Engineer: The site on our target mixes aromatic rings with acidic and basic side chains, so a binder has to cover greasy surface without stranding charges. The target is the MLPTv-like winged helix-turn-helix domain-containing protein from Thermoplasma, possibly just one domain of it.

Target sequence: MIKGKLENNYDMTDDEVKLLMFIKNHGGKVPLYRIKNESGVKDPEAVLKNLFDYGFAADDKERLGEKIILTNEGEFVGQAIRTREEKERIEKLKKEKKEKIKNRSSAQTQ

Starting minibinder, 64 residues: SPERAEVERLIAAARRLAAEPGSLGPRKRRILRIMYTQFSREELVQQLPYLRAIVRDAEREAAQ

In silico complex, binder last:
């Protein structure tokens, strides 16, 4: 099973996802120094270059080199990842609730 | 639903544009392929404004 991996190297690495989501969680626009100091990515400059090459991030058009912004494509991917994460969280909670009900019903019949 | 039908039209256009050699640069081709290979139709509906913008930009590039 291919767990979210894109064919033909269209997928992002875990670190690339991490940096993309860091930028998205800061409103889609973040100073470069925060990426370097706060993103938690081991090699943020290399990962950021890859996001540039993919077309998911760019320099802010208003300010030379100070801020990094997600492109429309970066926002699309980031929102889809966020939605998948929220669905997984909700399904985990439903499964935990279902197991609690099942255990209670089993105790009653024993 | 009208949104689901629009997504199908946009994805068909994206697939056609990404498959045609020389019409798009490799960056745009890659993004289109991610959209139609890695996301469900429901996810695409939720992102419809971005999907529209991405496909429109690709169509404009291919027409140049």
């Amino acid at each position: 099973m291919i767990k979210g991996k894109l064919e033909n190297n269209y997928d992002m690495t875990d670190d690339e996802v991490k940096l993309l989501m860091f930028i998205k969680n800061h409103g889609g626009k973040v100073p470069l120094y925060r990426i370097k100091n706060e993103s938690g990515v081991k090699d943020p400059e290399a990962v950021l270059k890859n996001l540039f090459d993919y077309g998911f991030a760019a320099d802010d058009k208003e300010r030379l080199g100070e801020k990094i912004i997600l492109t429309n494509e970066g926002e699309f991917v980031g929102q889809a990842i966020r939605t998948r994460e929220e669905k997984e969280r909700i399904e985990k909670l439903k499964k935990e609730k279902k197991e609690k009900i099942k255990n209670r019903s089993s105790a009653q019949t024993q | 639903s009208p949104e689901r039908a629009e997504v199908e039209r946009l994805i068909a256009a994206a697939r056609r544009l990404a498959a045609e050699p020389g019409s798009l640069g490799p960056r745009k081709r890659r993004i289109l392929r991610i959209m139609y290979t890695q996301f469900s139709r429901e996810e695409l509906v939720q992102q419809l404004p971005y999907l529209r913008a991405i496909v429109r930009d690709a169509e404009r590039e291919a027409a140049q």

Analyst: Every structure and effect on binding here is a model's informed guess, not a measurement. Each step mutates the parent, meaning the best design so far. The first parent has no reliably predicted placement on the target.

Engineer: Does K28M/Q46R make this binder stickier in the model?

Analyst: No, it is predicted to be less sticky, and the pair is dropped. Binder helix 2 loses a positive charge at Lys28 while helix 3 gains one at position 46. Neither design docks convincingly, so contacts cannot explain the decline.

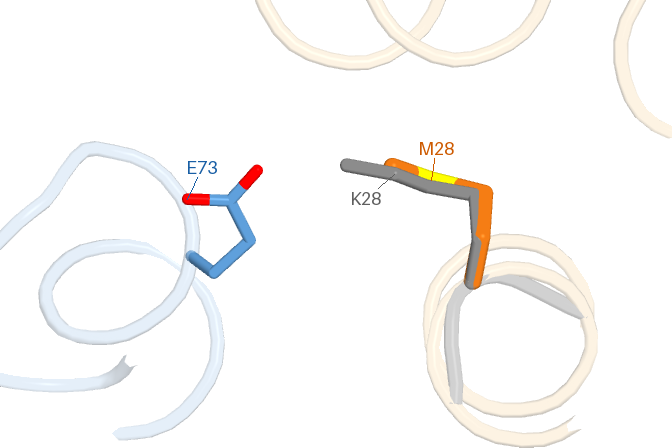
K28M near target Glu73, with the old side chain in gray, the new one in orange and target residues in blue. In every panel, a dashed line is a polar contact in that particular model; the text follows the consensus of the predictions, so the two can differ.

Engineer: Is binding impaired by R33L?

Analyst: No, predicted binding is preserved. Swapping the charged Arg33 on binder helix 2 for greasy leucine leaves the placement unresolved, and the parent stays.

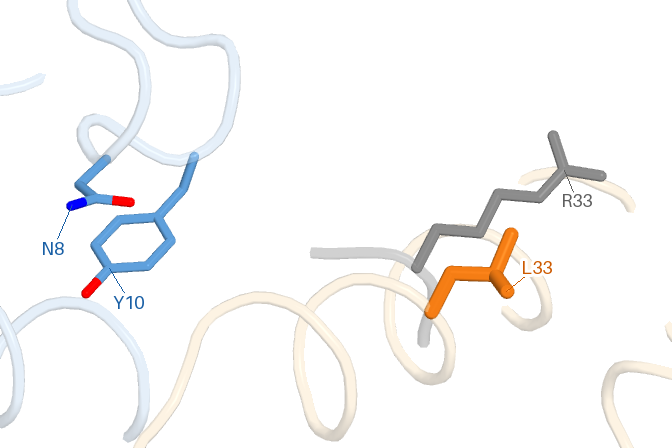
R33L with target Asn8 and Tyr10.

Engineer: Does I34Y/Q38L reduce the binder's affinity?

Analyst: No, computed affinity seems steady. An aromatic ring and a leucine on neighboring turns of helix 2 offer more surface to bury, but no definite interface forms. Neither is kept.

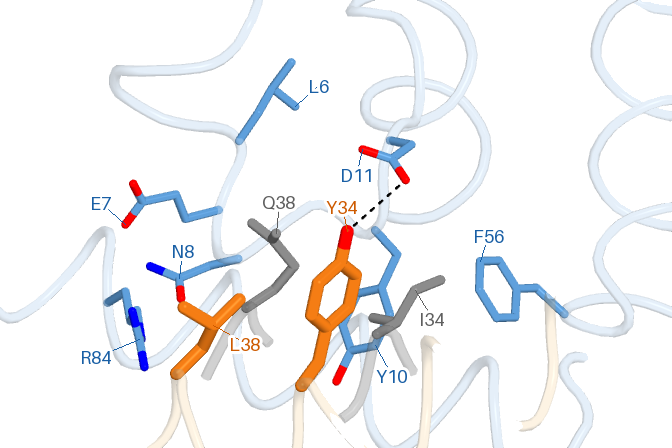
I34Y/Q38L with target residues including Tyr10, Phe56 and Arg84.

Engineer: Does Q38K make it stickier?

Analyst: No, it is modelled as about equally sticky. A positive charge in place of the binder's neutral Gln38 does not settle the docking, so glutamine remains.

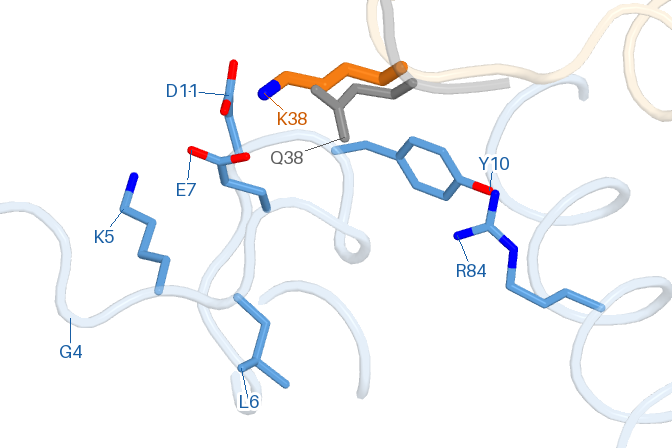
Q38K with target residues including Tyr10, Asp11 and Arg84.

Engineer: Is binding impaired by E43V/L51V?

Analyst: No, it is expected to hold. Binder helix 3 loses an acid and has a leucine shortened, still without a dependable position on the target. The parent is unchanged.

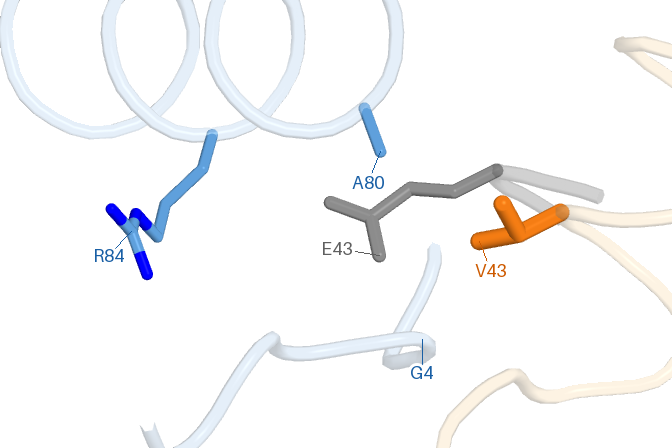
E43V with target Gly4, Ala80 and Arg84.

Engineer: Does R27M/E43T reduce affinity?

Analyst: No, predicted affinity seems level. The binder gives up a positive charge on helix 2 and a negative one on helix 3. Docking stays uncertain, and both mutations are set aside.

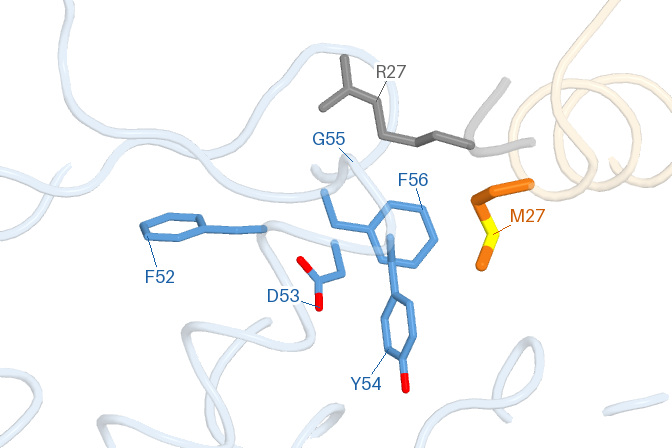
R27M with target residues including Asp53, Tyr54 and Phe56.

Engineer: Does L44M/L51F make the binder stickier?

Analyst: No, less sticky by prediction, so both helix 3 leucines stay. Methionine is more flexible and phenylalanine bulkier, but without a trustworthy complex, neither can be blamed.

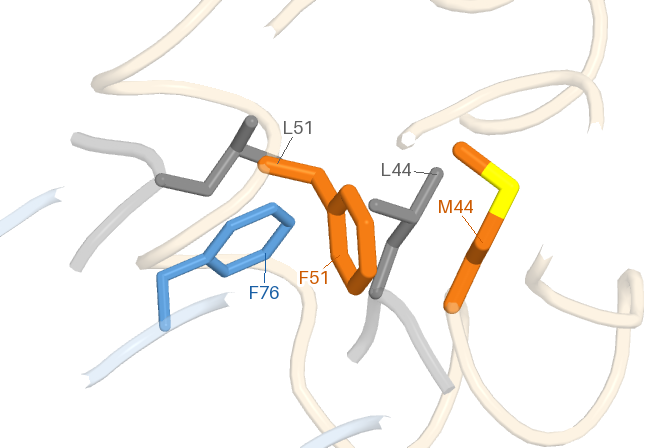
L44M/L51F with target Phe76.

Engineer: Is binding impaired by I31Y/I34M?

Analyst: No, modelled binding is preserved. Replacing these branched helix 2 residues with longer side chains still yields no clear docking, and the parent stands.

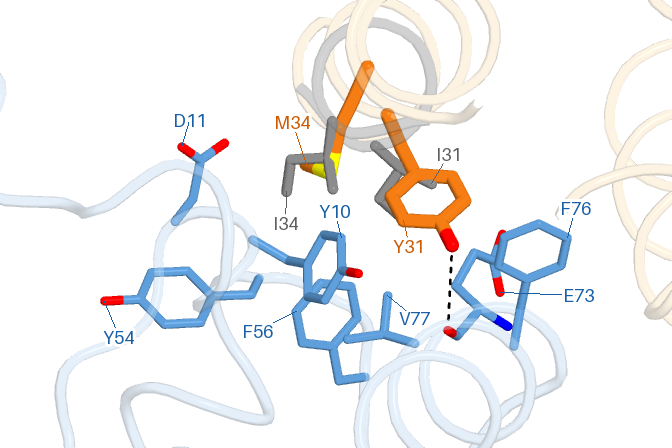
I31Y/I34M with target residues including Tyr10, Phe56 and Phe76.

Engineer: Does R30N/L51A reduce affinity?

Analyst: No, predicted affinity seems to increase, and this becomes the parent. The binder now takes a definite position. Its Asn30, on helix 2, grazes target Tyr54 and Phe56, while its Ala51, on helix 3, brushes target Phe76.

Such light contacts suggest that removing bulk matters more than adding attraction. That would fit the earlier pairs, with phenylalanine at 51 worse and valine neutral, but no variant isolates either position.

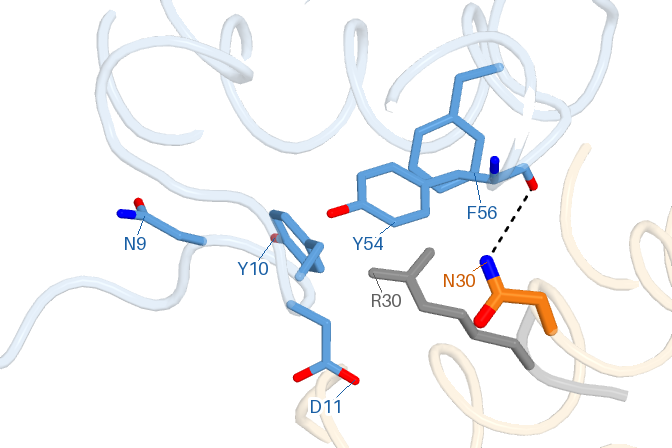
R30N with target residues including Tyr10, Tyr54 and Phe56.

Engineer: Does Q38M make this new parent stickier?

Analyst: No, it is predicted to be less sticky and is discarded. Binder Gln38 rests against target Tyr10 and hydrogen-bonds to target Asp11. Methionine has similar reach but lacks the amide, and the docking becomes uncertain again. The polar tip probably helps hold this arrangement.

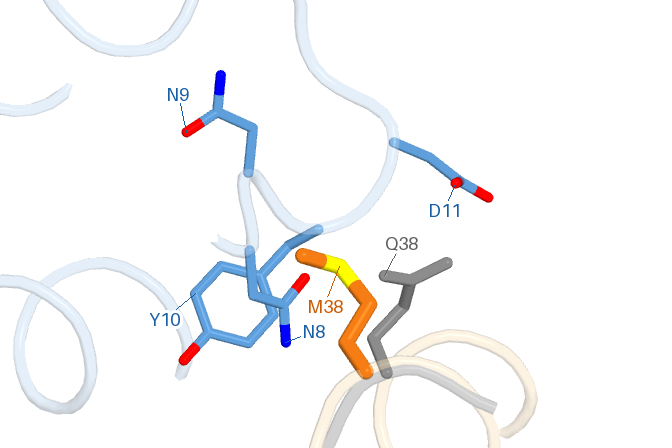
Q38M with target Asn8, Asn9, Tyr10 and Asp11.

Engineer: Is binding impaired by E42N/E43V?

Analyst: Yes, the prediction has it impaired, so the parent stays. On binder helix 3, Glu42 forms a salt bridge with target Lys87 and Glu43 hydrogen-bonds to target Tyr10. With both acids gone, the placement is no longer reliable. Either could matter, and the harmless earlier swaps at 43 involve a parent with no settled interface to lose.

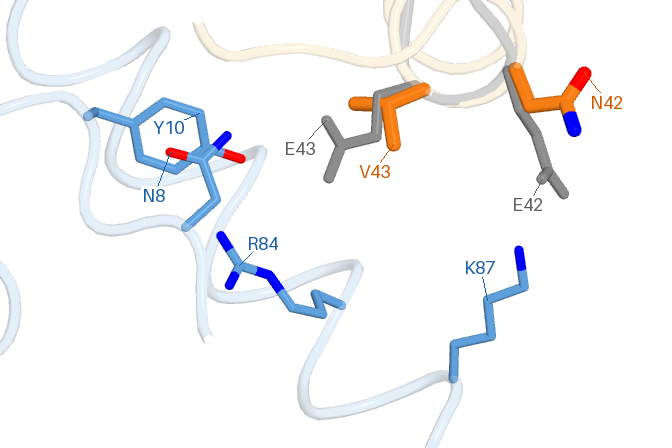
E42N/E43V with target Asn8, Tyr10, Arg84 and Lys87.

Engineer: Does Q38E reduce affinity?

Analyst: No, computed affinity seems to increase greatly, and Glu38 is carried forward. The binder shifts, and position 38 leaves target Tyr10 and Asp11 for a salt bridge with target Arg84. Binder Arg27 now hydrogen-bonds to the backbone of target Tyr10 and lies against target Phe56, while binder Ile34 reaches target Phe76.

In exchange, binder Arg33 loses its salt bridge to target Asp11, and binder Ile31 and Phe39 leave target Phe76 and Tyr10, respectively. The negative charge plausibly steers helix 2 into a better fit, since glutamine, methionine, lysine and leucine cannot form that bridge to arginine.

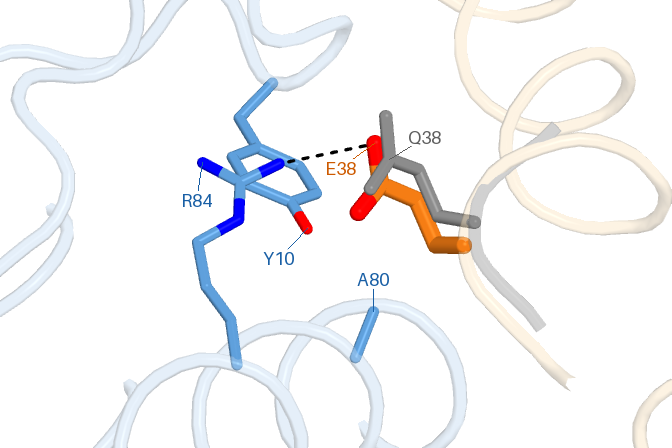
Q38E with target Tyr10, Ala80 and Arg84.

Engineer: Does I34E/M35A make it stickier?

Analyst: Yes, stickier in the model, and this is the next parent. On helix 2, binder Ile34 contacts target Tyr10 and Phe76, whereas Glu34 lies against the polar target Asn8. Binder Met35 meets only target Phe76, but the smaller Ala35 touches both rings.

Binder Asn30 gains a hydrogen bond to target Asn8 and contact with target Tyr10. Binder Tyr36 reaches target Phe76, though binder Ile31 leaves target Glu73. Less bulk may let the helix sit closer, but the credit belongs to the pair.

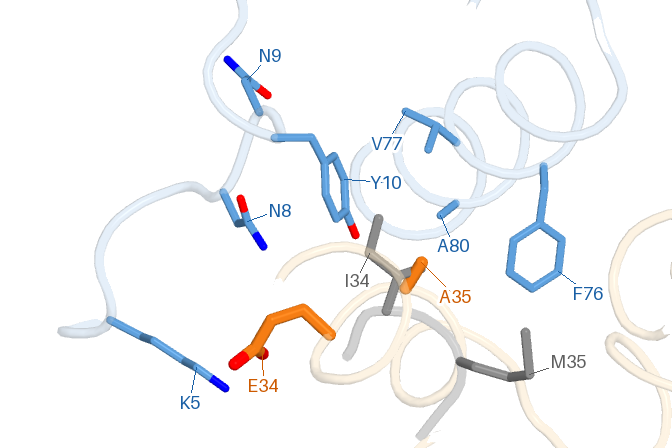
I34E/M35A with target residues including Asn8, Tyr10 and Phe76.

Engineer: Is binding impaired by E20P?

Analyst: Yes, predicted binding is badly impaired, and Glu20 stays. Neither residue in this binder loop makes lasting contact with the target, so contacts do not explain it. Proline may distort the loop leading into helix 2.

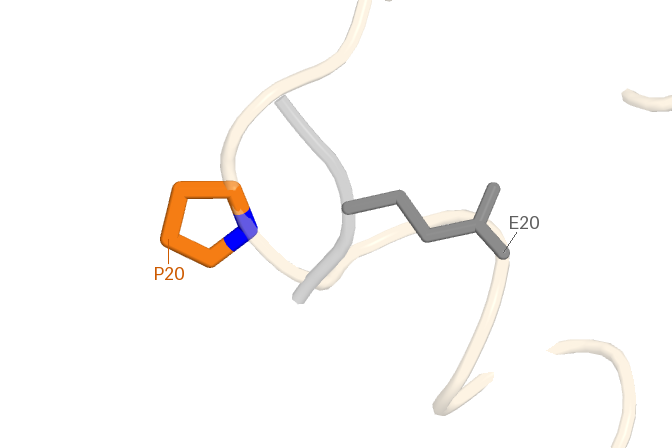
E20P, with no target residue close enough to be drawn.

Engineer: Does N30R/A53P reduce affinity?

Analyst: Yes, modelled affinity seems to fall sharply, so the parent stays. Binder Arg30 makes a salt bridge with target Asp11 but gives up asparagine's contacts with target Asn8 and Tyr10. Binder Glu34, Ala35 and Tyr36 also lose contacts, while binder Ile31 and Ile54 gain others.

Binder Pro53 touches target Asn72 as alanine does, but proline lacks the backbone NH that a helix needs. Either a bulky arginine or a strained helix 3 could outweigh the new salt bridge.

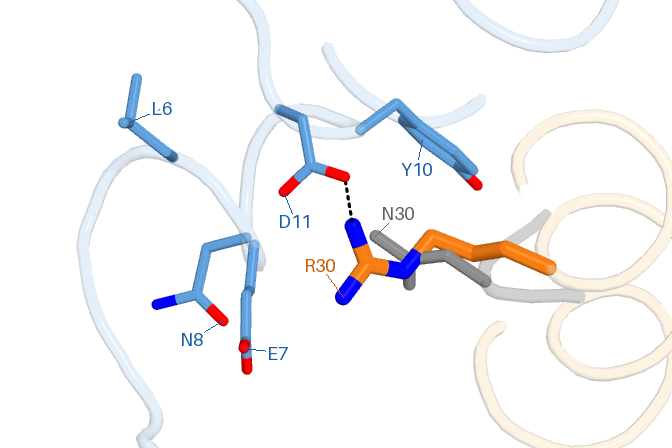
N30R with target residues including Asn8, Tyr10 and Asp11.

Engineer: Does R4L make the binder stickier?

Analyst: No, it is expected to be about equally sticky, and it is not adopted. Position 4 lies on binder helix 1, where neither arginine nor leucine engages the target steadily.

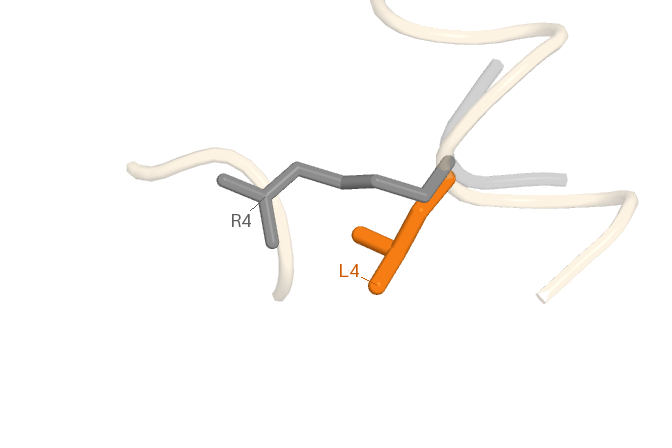
R4L, with no target residue near enough to be drawn.

Engineer: Is binding impaired by A53P/D57R?

Analyst: Yes, severely in the prediction, and both are rejected. On helix 3, binder Pro53 keeps the contact with target Asn72, which binder Ile54 now joins. Binder Asp57 has no regular partner, and Arg57 only skims target Glu73.

Meanwhile, binder Lys28 loses its salt bridge to target Glu73, and binder Asn30 its hydrogen bond to target Asn8. Proline is the common suspect in both A53P steps, though it never appears alone.

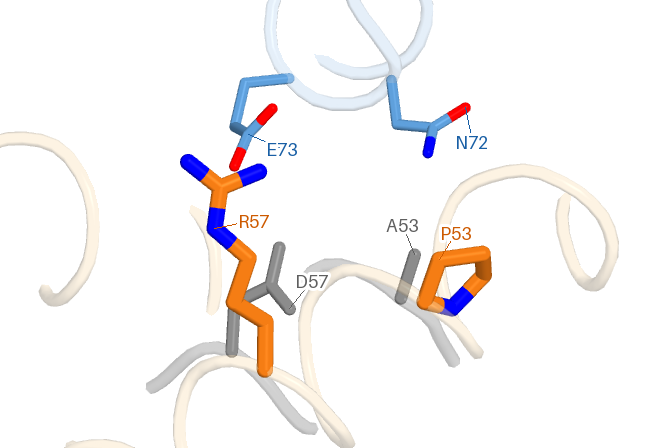
A53P/D57R with target Asn72 and Glu73.

Engineer: Does K28V reduce affinity?

Analyst: Yes, predicted affinity seems to drop steeply, so Lys28 stays on helix 2. Valine cannot replace its salt bridge with target Glu73 and finds no stable contact. Binder Asp57 ends up close to that same acid, suggesting that lysine also offsets a repulsion. Binder Asn30 loses target Asn8 and Tyr10, although binder Glu34 gains contact with the latter.

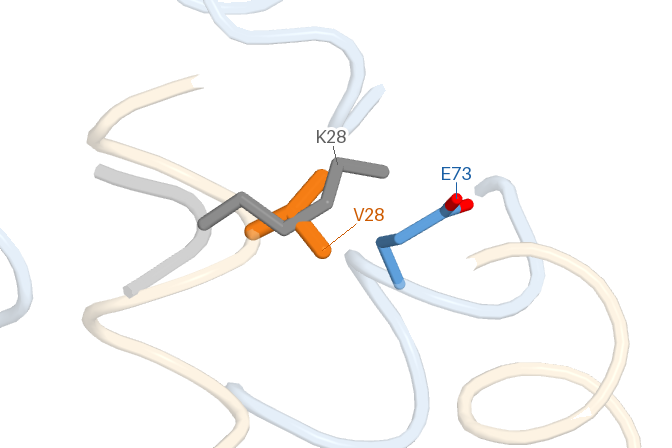
K28V with target Glu73.

Engineer: Which design comes out best overall?

Analyst: The one carrying R30N/I34E/M35A/Q38E/L51A. It has a confidently modelled interface and is predicted to bind far better than the start.

Final sequence: SPERAEVERLIAAARRLAAEPGSLGPRKRNILREAYTEFSREELVQQLPYARAIVRDAEREAAQ

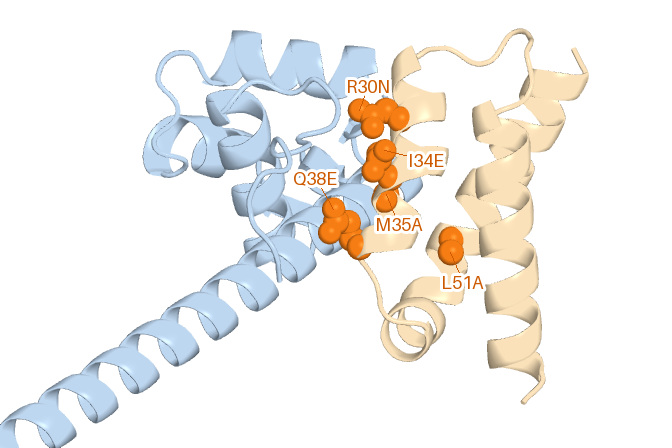
The final complex, with the target in pale blue, the binder in pale orange and side chains that differ from the start as orange spheres.

Engineer: What does this target want from a binder?

Analyst: The predictions favor a nonpolar cover for target Phe76, supplied by binder Tyr36, Phe39, Leu44, Tyr50 and Ile54, with small alanines at 35 and 51. Binder Ile31 covers target Phe56 and Val77. Toward the target's Asn8 and Tyr10 loop, they favor hydrogen bonds from binder Arg27 and Asn30, with Glu34 alongside.

Around that center, they favor complementary charges, with binder Lys28 facing target Glu73 and binder Glu43 facing target Lys87. Position 38 does best as glutamate, although in the final model it lies against target Ala80 and Arg84 and hydrogen-bonds to target Lys87 through backbone, without the earlier salt bridge.

The predictions argue against replacing binder Lys28 or the polar residue at 38 with a greasy side chain, and against proline at 20. From paired mutations only, they also disfavor proline at 53, extra bulk at 30 or 51, and stripping both acids from 42 and 43.